# A nanobody against the flagellar protein FliT

The target was FliT from Pseudoalteromonas phenolica: MIVSMQDNLAKITHDLTLLDSLCNKGELEEATELFLKIDSDIKKIANSVDPGVDEELRLALFDVYNQFTLTLQKLHTLKKDVGNKLREYISSKKKLKAYNDI

The starting binder was this nanobody: QVQLQESGGGLVQAGGSLRLSCAASGNTSDIDQMGWYRQAPGKEREFVAGITSLGITAYADSVKGRFTISRDNAKNTVYLQMNSLKPEDTAVYYCAVSGYYDIRYPSNVDYWGQGTQVTVSS

Backbone model:
Amino acid sequence: MIVSMQDNLAKITHDLTLLDSLCNKGELEEATELFLKIDSDIKKIANSVDPGVDEELRLALFDVYNQFTLTLQKLHTLKKDVGNKLREYISSKKKLKAYNDI
Amino acid sequence: QVQLQESGGGLVQAGGSLRLSCAASGNTSDIDQMGWYRQAPGKEREFVAGITSLGITAYADSVKGRFTISRDNAKNTVYLQMNSLKPEDTAVYYCAVSGYYDIRYPSNVDYWGQGTQVTVSS
């Protein structure tokens, strides 16, 4: 099946909406997997774009790329927050244990 | 810190061509988008062209079909091929780089070049 550039961009835009929802729900593993799929899909489109392609499609791809990189910031923050919560939990256990051992 | 080294500006007749270059050095691992802005006397700095690390491009309406942006990721260098130059293209051209934010907005530009003068005579 031949899939148009507009169809490919529409699918990526849908996946970006889903990725944003997964990040907001804190679904780190699913968000990471979907992020990697979107990254692969964007790279495929970028490699197939002719410099002479329709200006509207060129701008749409640039906009999709920027939506994707903004979502990367959300995913990075989510990974950091999970790591911080784990460190805080471990630190609380160590502090309480040290206090009780005195 | 990132340093930007621009070259290729100058004086050219209307209808002529110039090729600008900008090499980025220093801590370049966070650079994703590179591009060009320009500022004519008495005007605000305006977006000209931008390119992502994947080669995805955007252009200002006033330069579409005449200017071509390209980059060499291995050299961290962005180029602007300017063809069919007009007197209204006369400006100082600034190299711009951004991390993961849209380079079409000047507030997202992390580092600016010093600028290179392009003058197009009629």
């Amino acid at each position: 099946m031949i899939v148009s550039m507009q169809d490919n961009l529409a699918k990526i835009t849908h996946d970006l909406t889903l990725l944003d929802s997964l990040c907001n729900k804190g679904e780190l593993e699913e968000a990471t997997e979907l992020f990697l799929k979107i990254d692969s899909d964007i790279k495929k489109i970028a490699n197939s774009v002719d410099p002479g392609v329709d200006e509207e499609l060129r701008l749409a791809l640039f906009d999709v790329y920027n939506q994707f990189t903004l979502t990367l910031q959300k995913l990075h923050t989510l990974k950091k927050d999970v790591g911080n919560k784990l460190r805080e939990y471990i630190s609380s256990k160590k502090k309480l244990k040290a206090y009780n051992d005195i | 810190q990132v340093q930007l080294q621009e070259s290729g500006g100058g004086l050219v007749q209307a209808g002529g061509s110039l090729r600008l270059s900008c090499a980025a050095s220093g801590n370049t691992s966070d650079i994703d988008q590179m591009g060009w802005y320009r500022q004519a006397p008495g005007k605000e700095r305006e977006f000209v062209a931008g390119i992502t690390s994947l080669g995805i491009t955007a252009y200002a309406d006033s330069v579409k079909g005449r200017f071509t942006i390209s980059r060499d990721n291995a050299k961290n260098t962005v180029y602007l091929q300017m063809n069919s130059l007009k007197p209204e293209d006369t400006a100082v051209y600034y190299c711009a780089v951004s991390g993961y934010y849209d380079i079409r907005y000047p507030s997202n530009v992390d580092y600016w070049g010093q600028g290179t003068q392009v003058t197009v005579s009629s």

The site was a largely helical face of FliT. The binder's CDR2 lay against the target's Ala46, Leu61, Phe62 and Tyr65, CDR1 reached Tyr65 and Asn66, and CDR3 stretched from Phe62 to Gln73. Residues are numbered sequentially along each chain, without an antibody numbering scheme. Every structure and binding verdict here came from computation rather than experiment. Each round made one substitution in the current lead, the best binder up to that point.

1. After Tyr101→Phe in CDR3, the binder was predicted to bind more loosely. Both rings rested against the target's Leu70 and Gln73, but only tyrosine could hydrogen-bond to Gln73. That missing hydroxyl probably accounted for the loss.

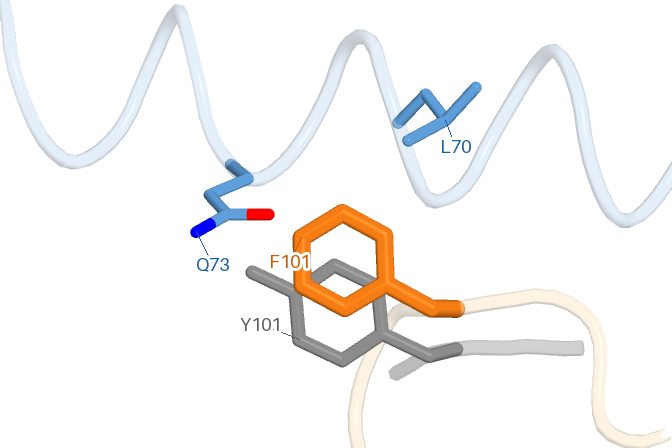
Tyr101→Phe beside the target's Leu70 and Gln73, with the old side chain gray, the new one orange and target residues blue. Each close-up shows one of several predicted models, with close polar atoms joined by dashes; the discussion ignores those that don't recur across predictions.

2. Asp32→Ser in CDR1 was expected to lower affinity. Aspartate had touched and hydrogen-bonded to the target's Tyr65; serine stayed in contact, bonding through its backbone. The binder's Gln33 and Ser53 also gained contacts with Tyr65, and its Leu54 with the target's Ile42, so the contacts offered no clear explanation.

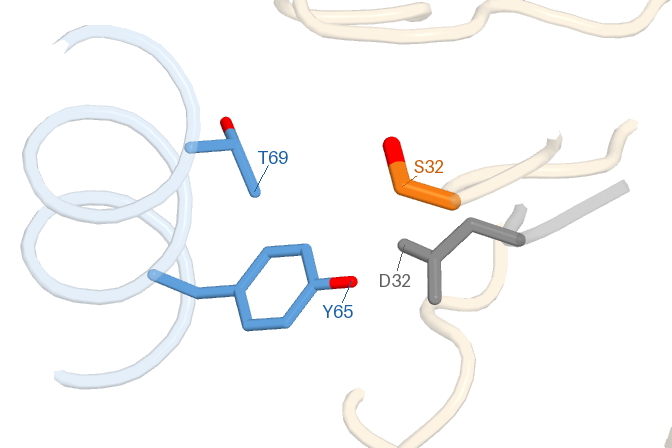
Asp32→Ser near the target's Tyr65 and Thr69.

3. With Gly50→Phe in place in CDR2, the modelled binder appeared to fall far short of the current lead. Glycine had only grazed the target's Phe62, and the variant could not be placed reliably on FliT. Presumably there was no room for a ring.

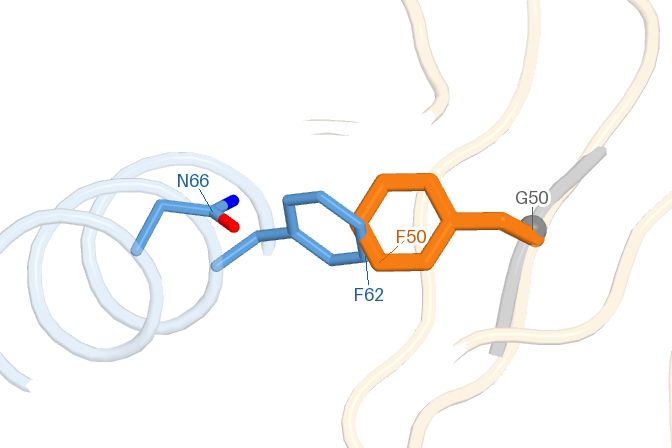
Gly50→Phe, laid onto the earlier design's pose, near the target's Phe62 and Asn66.

4. What Asp32→Leu did, basically, was boost predicted binding, and the variant became the current lead. Leucine gave up the hydrogen bond to the target's Tyr65 and settled against Thr69. The binder's Gln33 now leaned on Tyr65, Ser53 hydrogen-bonded to it, and Leu54 reached the target's Ile42. Serine had brought those same gains, so the advantage plausibly came from leucine's nonpolar contact with Thr69.

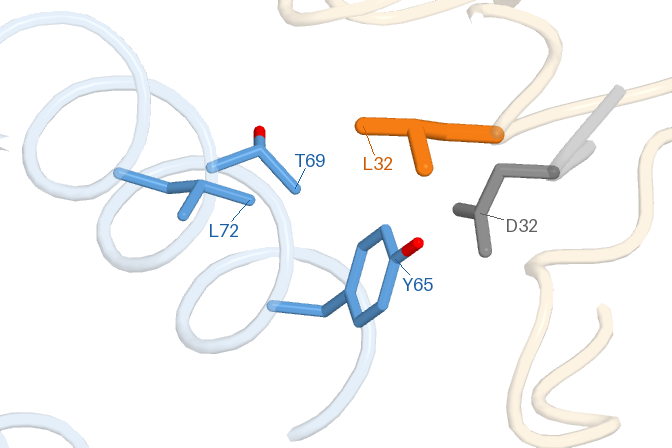
Asp32→Leu among the target's Tyr65, Thr69 and Leu72.

5. With Thr52→Met engineered into CDR2, FliT was predicted to find the binder a much looser partner. Methionine kept threonine's contacts with the target's Phe62 and Tyr65 and added Asn66, but the newly gained contacts of the binder's Gln33, Ser53 and Leu54 vanished. The longer chain seemed to displace its neighbours.

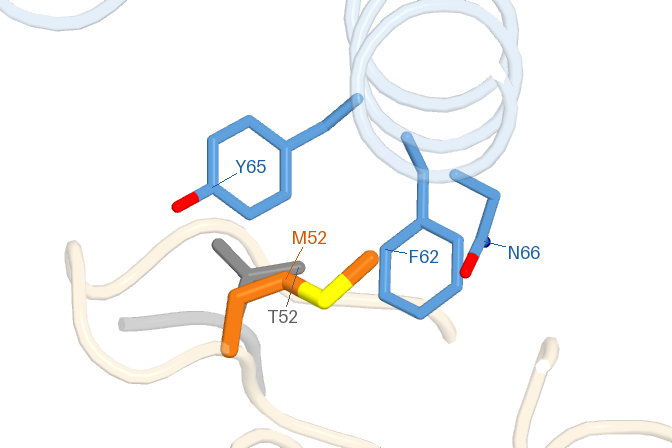
Thr52→Met against the target's Phe62, Tyr65 and Asn66.

6. Asp102→Arg in CDR3 was predicted to be a major setback. Aspartate had touched and hydrogen-bonded to the target's Asn66 while sitting near the like-charged Asp63. A positive charge might have seemed a better match, yet no dependable binding arrangement emerged. Arginine may have been too long for the space.

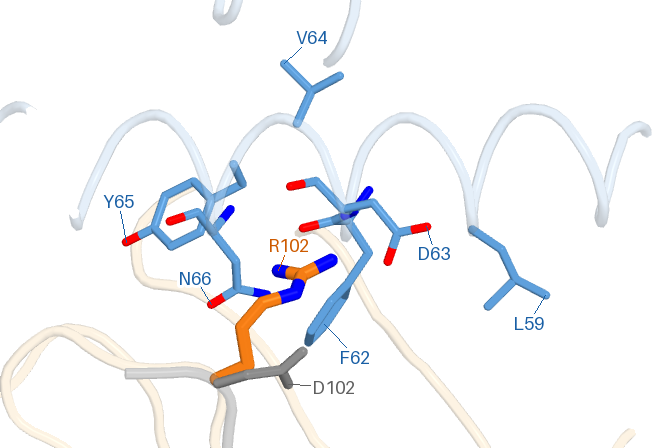
Asp102→Arg, laid onto the earlier design's pose, near the target's Phe62, Asp63 and Asn66.

7. After Arg104→Ile in CDR3, the binder was expected to bind far more loosely. Arginine had lain against the target's Phe62 and formed a salt bridge with Asp63. Isoleucine could not supply that charge pairing, which may be why the modelled complex became uncertain.

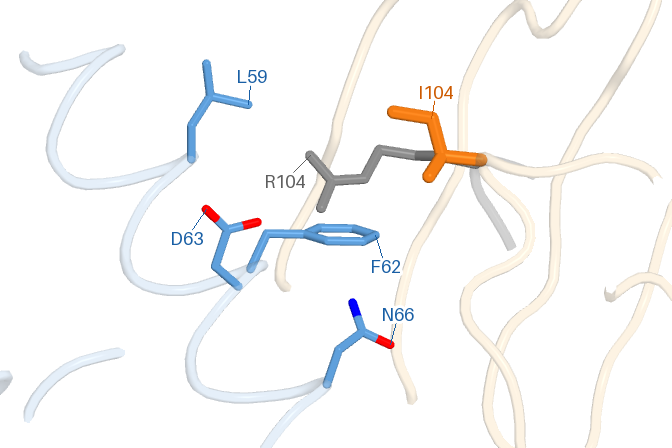
Arg104→Ile, laid onto the earlier design's pose, near the target's Phe62 and Asp63.

8. Gln33→Asn in CDR1 was expected to reduce affinity. Glutamine had leaned on the target's Tyr65 and hydrogen-bonded to Asn66. Asparagine offered the same amide on a chain one carbon shorter, and merely brushed Tyr65, Asn66 and Thr69. Reach evidently mattered.

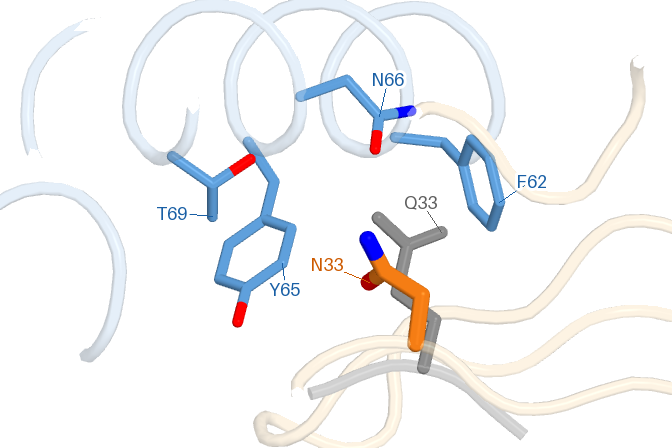
Gln33→Asn near the target's Tyr65, Asn66 and Thr69.

9. With Asp102→Glu in place, the modelled binder appeared to underperform the current lead badly. Like aspartate, glutamate touched and hydrogen-bonded to the target's Asn66 and sat near Asp63, so the contacts did not explain the drop. Together with the arginine result, it hinted that this position needed a short side chain.

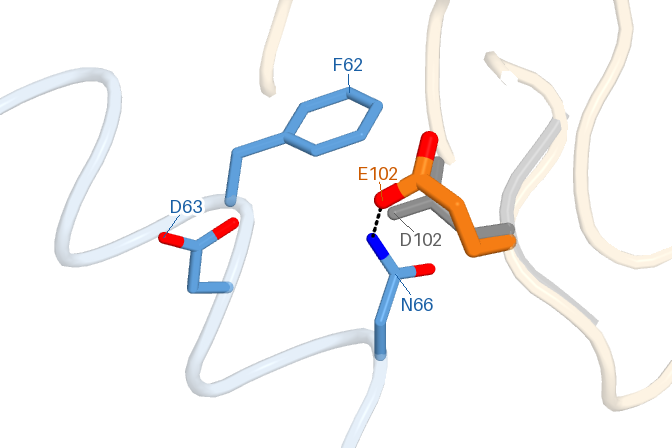
Asp102→Glu beside the target's Phe62, Asp63 and Asn66.

10. What Thr57→Tyr did in CDR2 was leave predicted binding about as it was. Threonine had skimmed the target's Arg58 and Phe62, whereas tyrosine rested on Pro51 and Arg58. Extra contact at this edge apparently added little, and the current lead kept threonine.

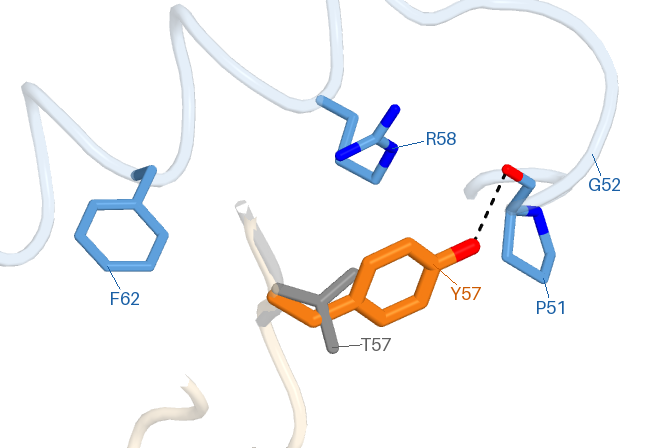
Thr57→Tyr near the target's Pro51, Arg58 and Phe62.

11. With Tyr100→Asp built into CDR3, the target was expected to find the binder a far looser partner. In the current lead, tyrosine covered the target's Thr69, Leu72, Gln73 and His76, hydrogen-bonding to His76 and, through its backbone, to Thr69. Aspartate kept the backbone bond but lost Leu72 and His76. It also bonded to Gln73, while the binder's Tyr101 stopped doing so. A small charged group seemed a poor replacement for a broad ring.

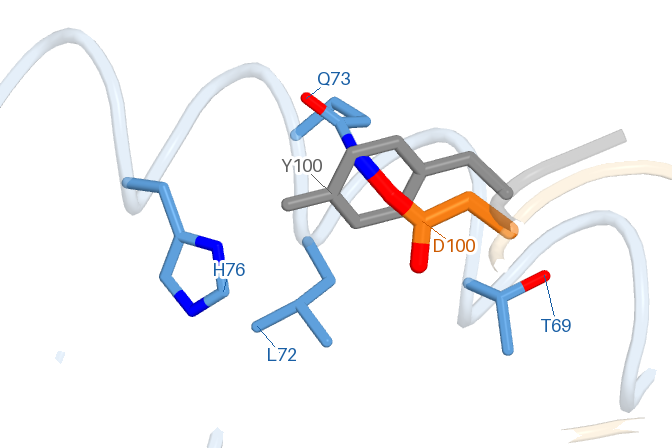
Tyr100→Asp along the target's Thr69, Leu72, Gln73 and His76.

12. Tyr101→Pro was computed to be a large step backward. Proline touched the target's Asn66, Thr69 and Leu70 but lost the hydrogen bond to Gln73. The binder's Tyr100 also lost its backbone bond to Thr69, and Gln33 and Leu54 slipped off the target's Tyr65 and Ile42. Proline's constrained backbone probably reshaped the loop.

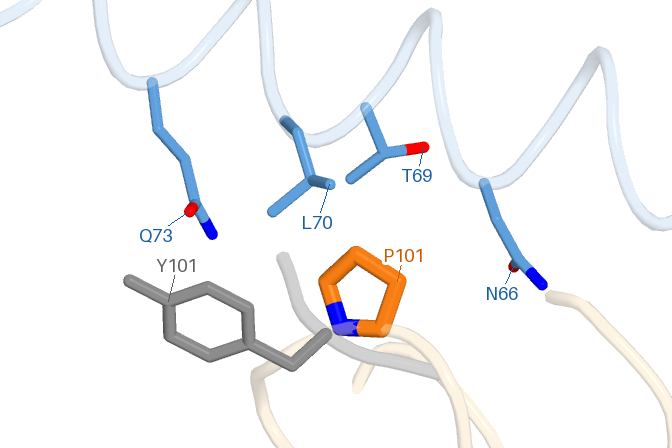
Tyr101→Pro near the target's Asn66, Thr69, Leu70 and Gln73.

13. After Tyr100→Phe, the binder was predicted to hold on more loosely. The ring still covered the target's Thr69, Leu72 and Gln73, and the backbone bond survived, but all contact with His76 went. The hydroxyl therefore seemed to contribute in its own right.

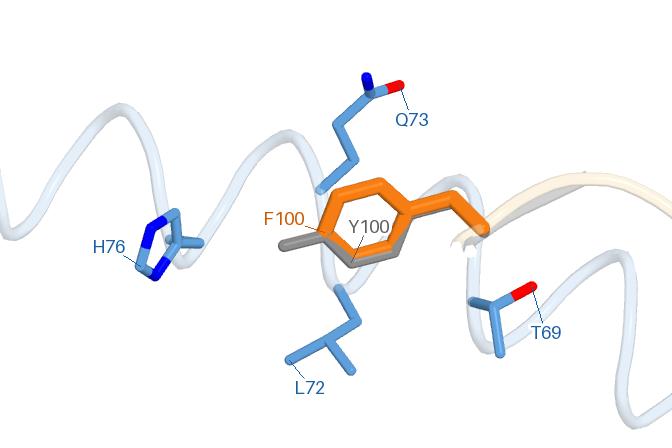
Tyr100→Phe along the target's Thr69, Leu72, Gln73 and His76.

14. Leu32→Val in the binder was expected to lower affinity sharply. The shorter valine touched the target's Tyr65 instead of Thr69. Being nonpolar was apparently not enough here, and of the residues tried only leucine settled against Thr69.

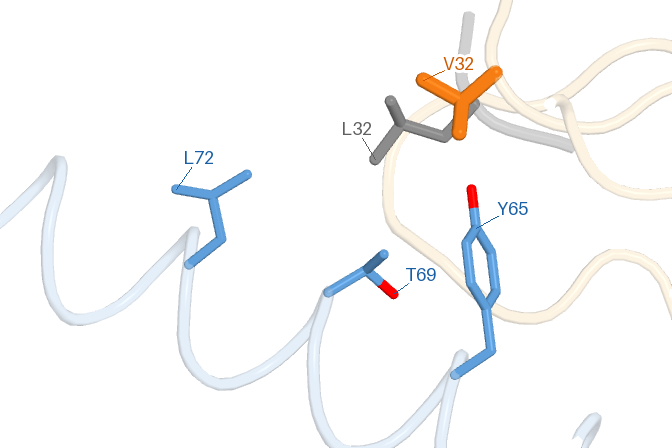
Leu32→Val among the target's Tyr65, Thr69 and Leu72.

15. With Ile56→Phe in place in CDR2, the binder was predicted to outbind the current lead, and it replaced that design. Phenylalanine kept isoleucine's contacts with the target's Ala46, Leu61, Phe62 and Tyr65 and extended to Ile42. The larger ring probably filled this hydrophobic pocket more completely.

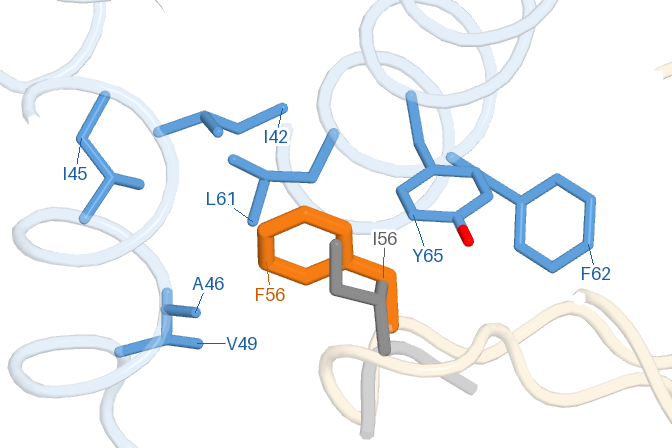
Ile56→Phe among the target's Ile42, Ala46, Leu61, Phe62 and Tyr65.

16. What Arg104→Asp did was cut predicted binding severely. Where arginine had covered the target's Phe62 and paired with Asp63, the variant found no trustworthy fit. Aspartate could not form that salt bridge and would probably have been repelled by Asp63.

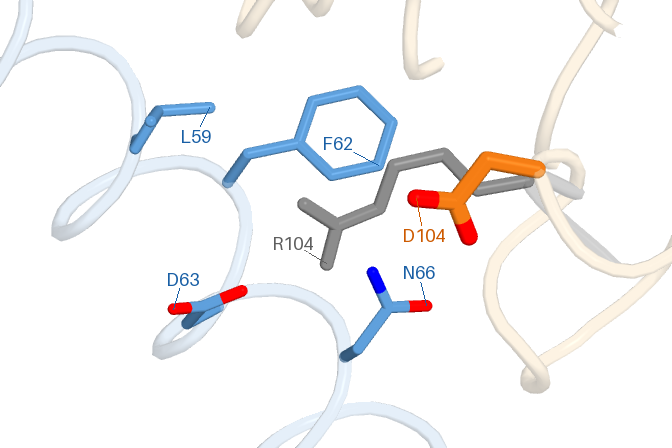
Arg104→Asp, laid onto the earlier design's pose, near the target's Phe62 and Asp63.

17. Given Phe56→Tyr, the binder was predicted to be a much looser partner for FliT. Phenylalanine had nestled among the target's Ile42, Ala46, Leu61, Phe62 and Tyr65; with tyrosine, the binder's position became unreliable. The added hydroxyl may have lacked room or a polar partner in that pocket.

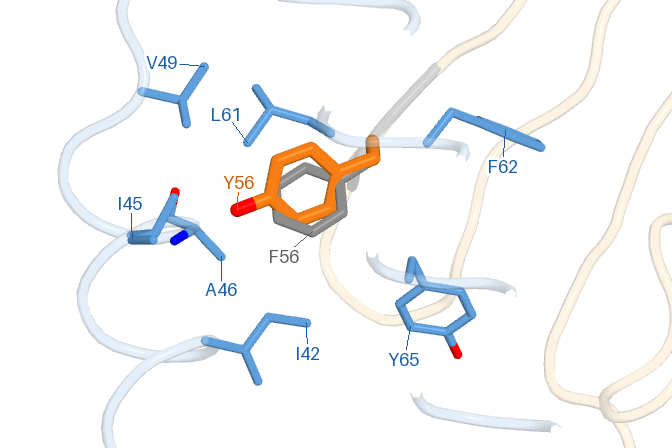
Phe56→Tyr, laid onto the earlier design's pose, among the target's Ile42, Ala46, Leu61, Phe62 and Tyr65.

18. Arg104→Leu was expected to be a serious setback. Leucine might in principle have replaced arginine's contact with the target's Phe62, but again no convincing complex emerged. Every replacement tried here had removed the positive charge, pointing to the salt bridge with Asp63 as an anchor.

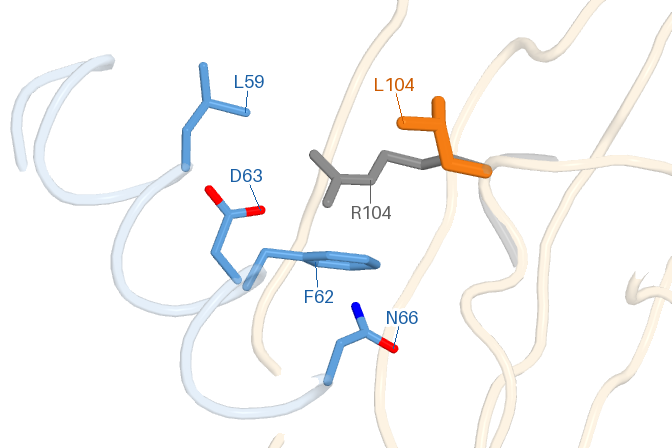
Arg104→Leu, laid onto the earlier design's pose, near the target's Phe62 and Asp63.

19. After Tyr100→Ile, the binder was predicted to bind more loosely. Isoleucine kept the target's Thr69 and Gln73 but lost Leu72 and His76. The binder's Tyr101 lost its bond to Gln73, Asp102 bonded to the target's Asn66 through backbone instead of side chain, and the binder's Asp61 approached the target's like-charged Glu55. Isoleucine seemed too small to span this patch.

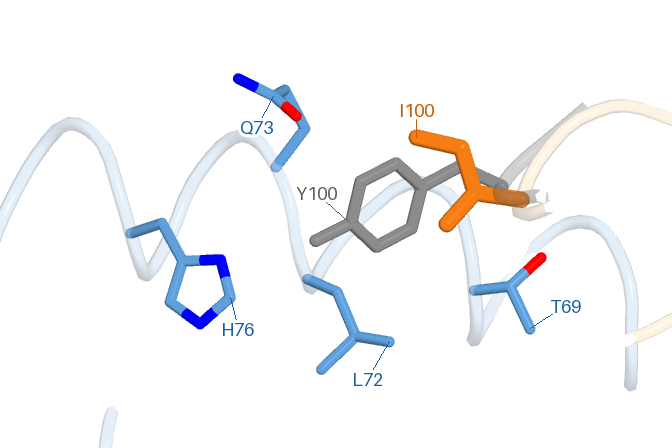
Tyr100→Ile along the target's Thr69, Leu72, Gln73 and His76.

The best design overall carried Asp32→Leu + Ile56→Phe. It was predicted to bind far better than the starting nanobody, with a confidently modelled interface.

Its sequence was: QVQLQESGGGLVQAGGSLRLSCAASGNTSDILQMGWYRQAPGKEREFVAGITSLGFTAYADSVKGRFTISRDNAKNTVYLQMNSLKPEDTAVYYCAVSGYYDIRYPSNVDYWGQGTQVTVSS

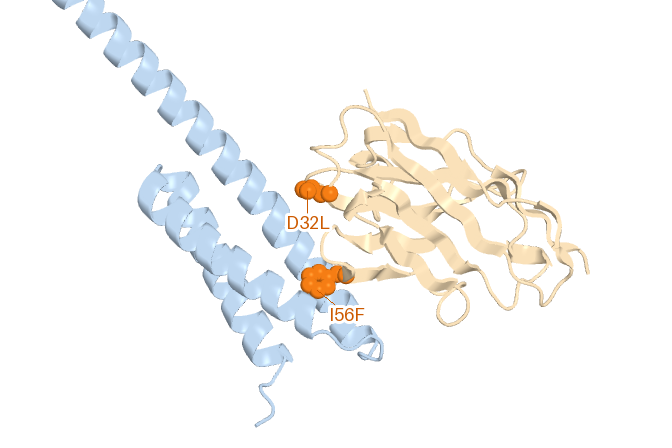
The final complex, with the target pale blue, the binder pale orange and the side chains that differ from the start as orange spheres.

So what did FliT want from a binder? The predictions favored closely fitted nonpolar side chains at two positions: phenylalanine at 56, in the pocket lined by the target's Ile42, Ala46, Leu61, Phe62 and Tyr65, and leucine at 32, against its Thr69.

They also favored specific polar partners. In CDR3 these were Tyr100 reaching the target's His76, Tyr101 bonding to Gln73, the short Asp102 at Asn66, and Arg104 paired with Asp63. In CDR1, Gln33 had the length to reach the target's Asn66. The framework's Lys64 formed a salt bridge with the target's Glu55, though its contribution went untested.

The predictions argued against added bulk at binder positions 50, 52 and 102, shorter chains in place of Leu32, Gln33 or Tyr100, proline at 101, and losing the positive charge at 104. Hydroxyls depended on their surroundings: they were favored at 100 and 101, where the target offered hydrogen-bond partners, and disfavored in the hydrophobic pocket around 56.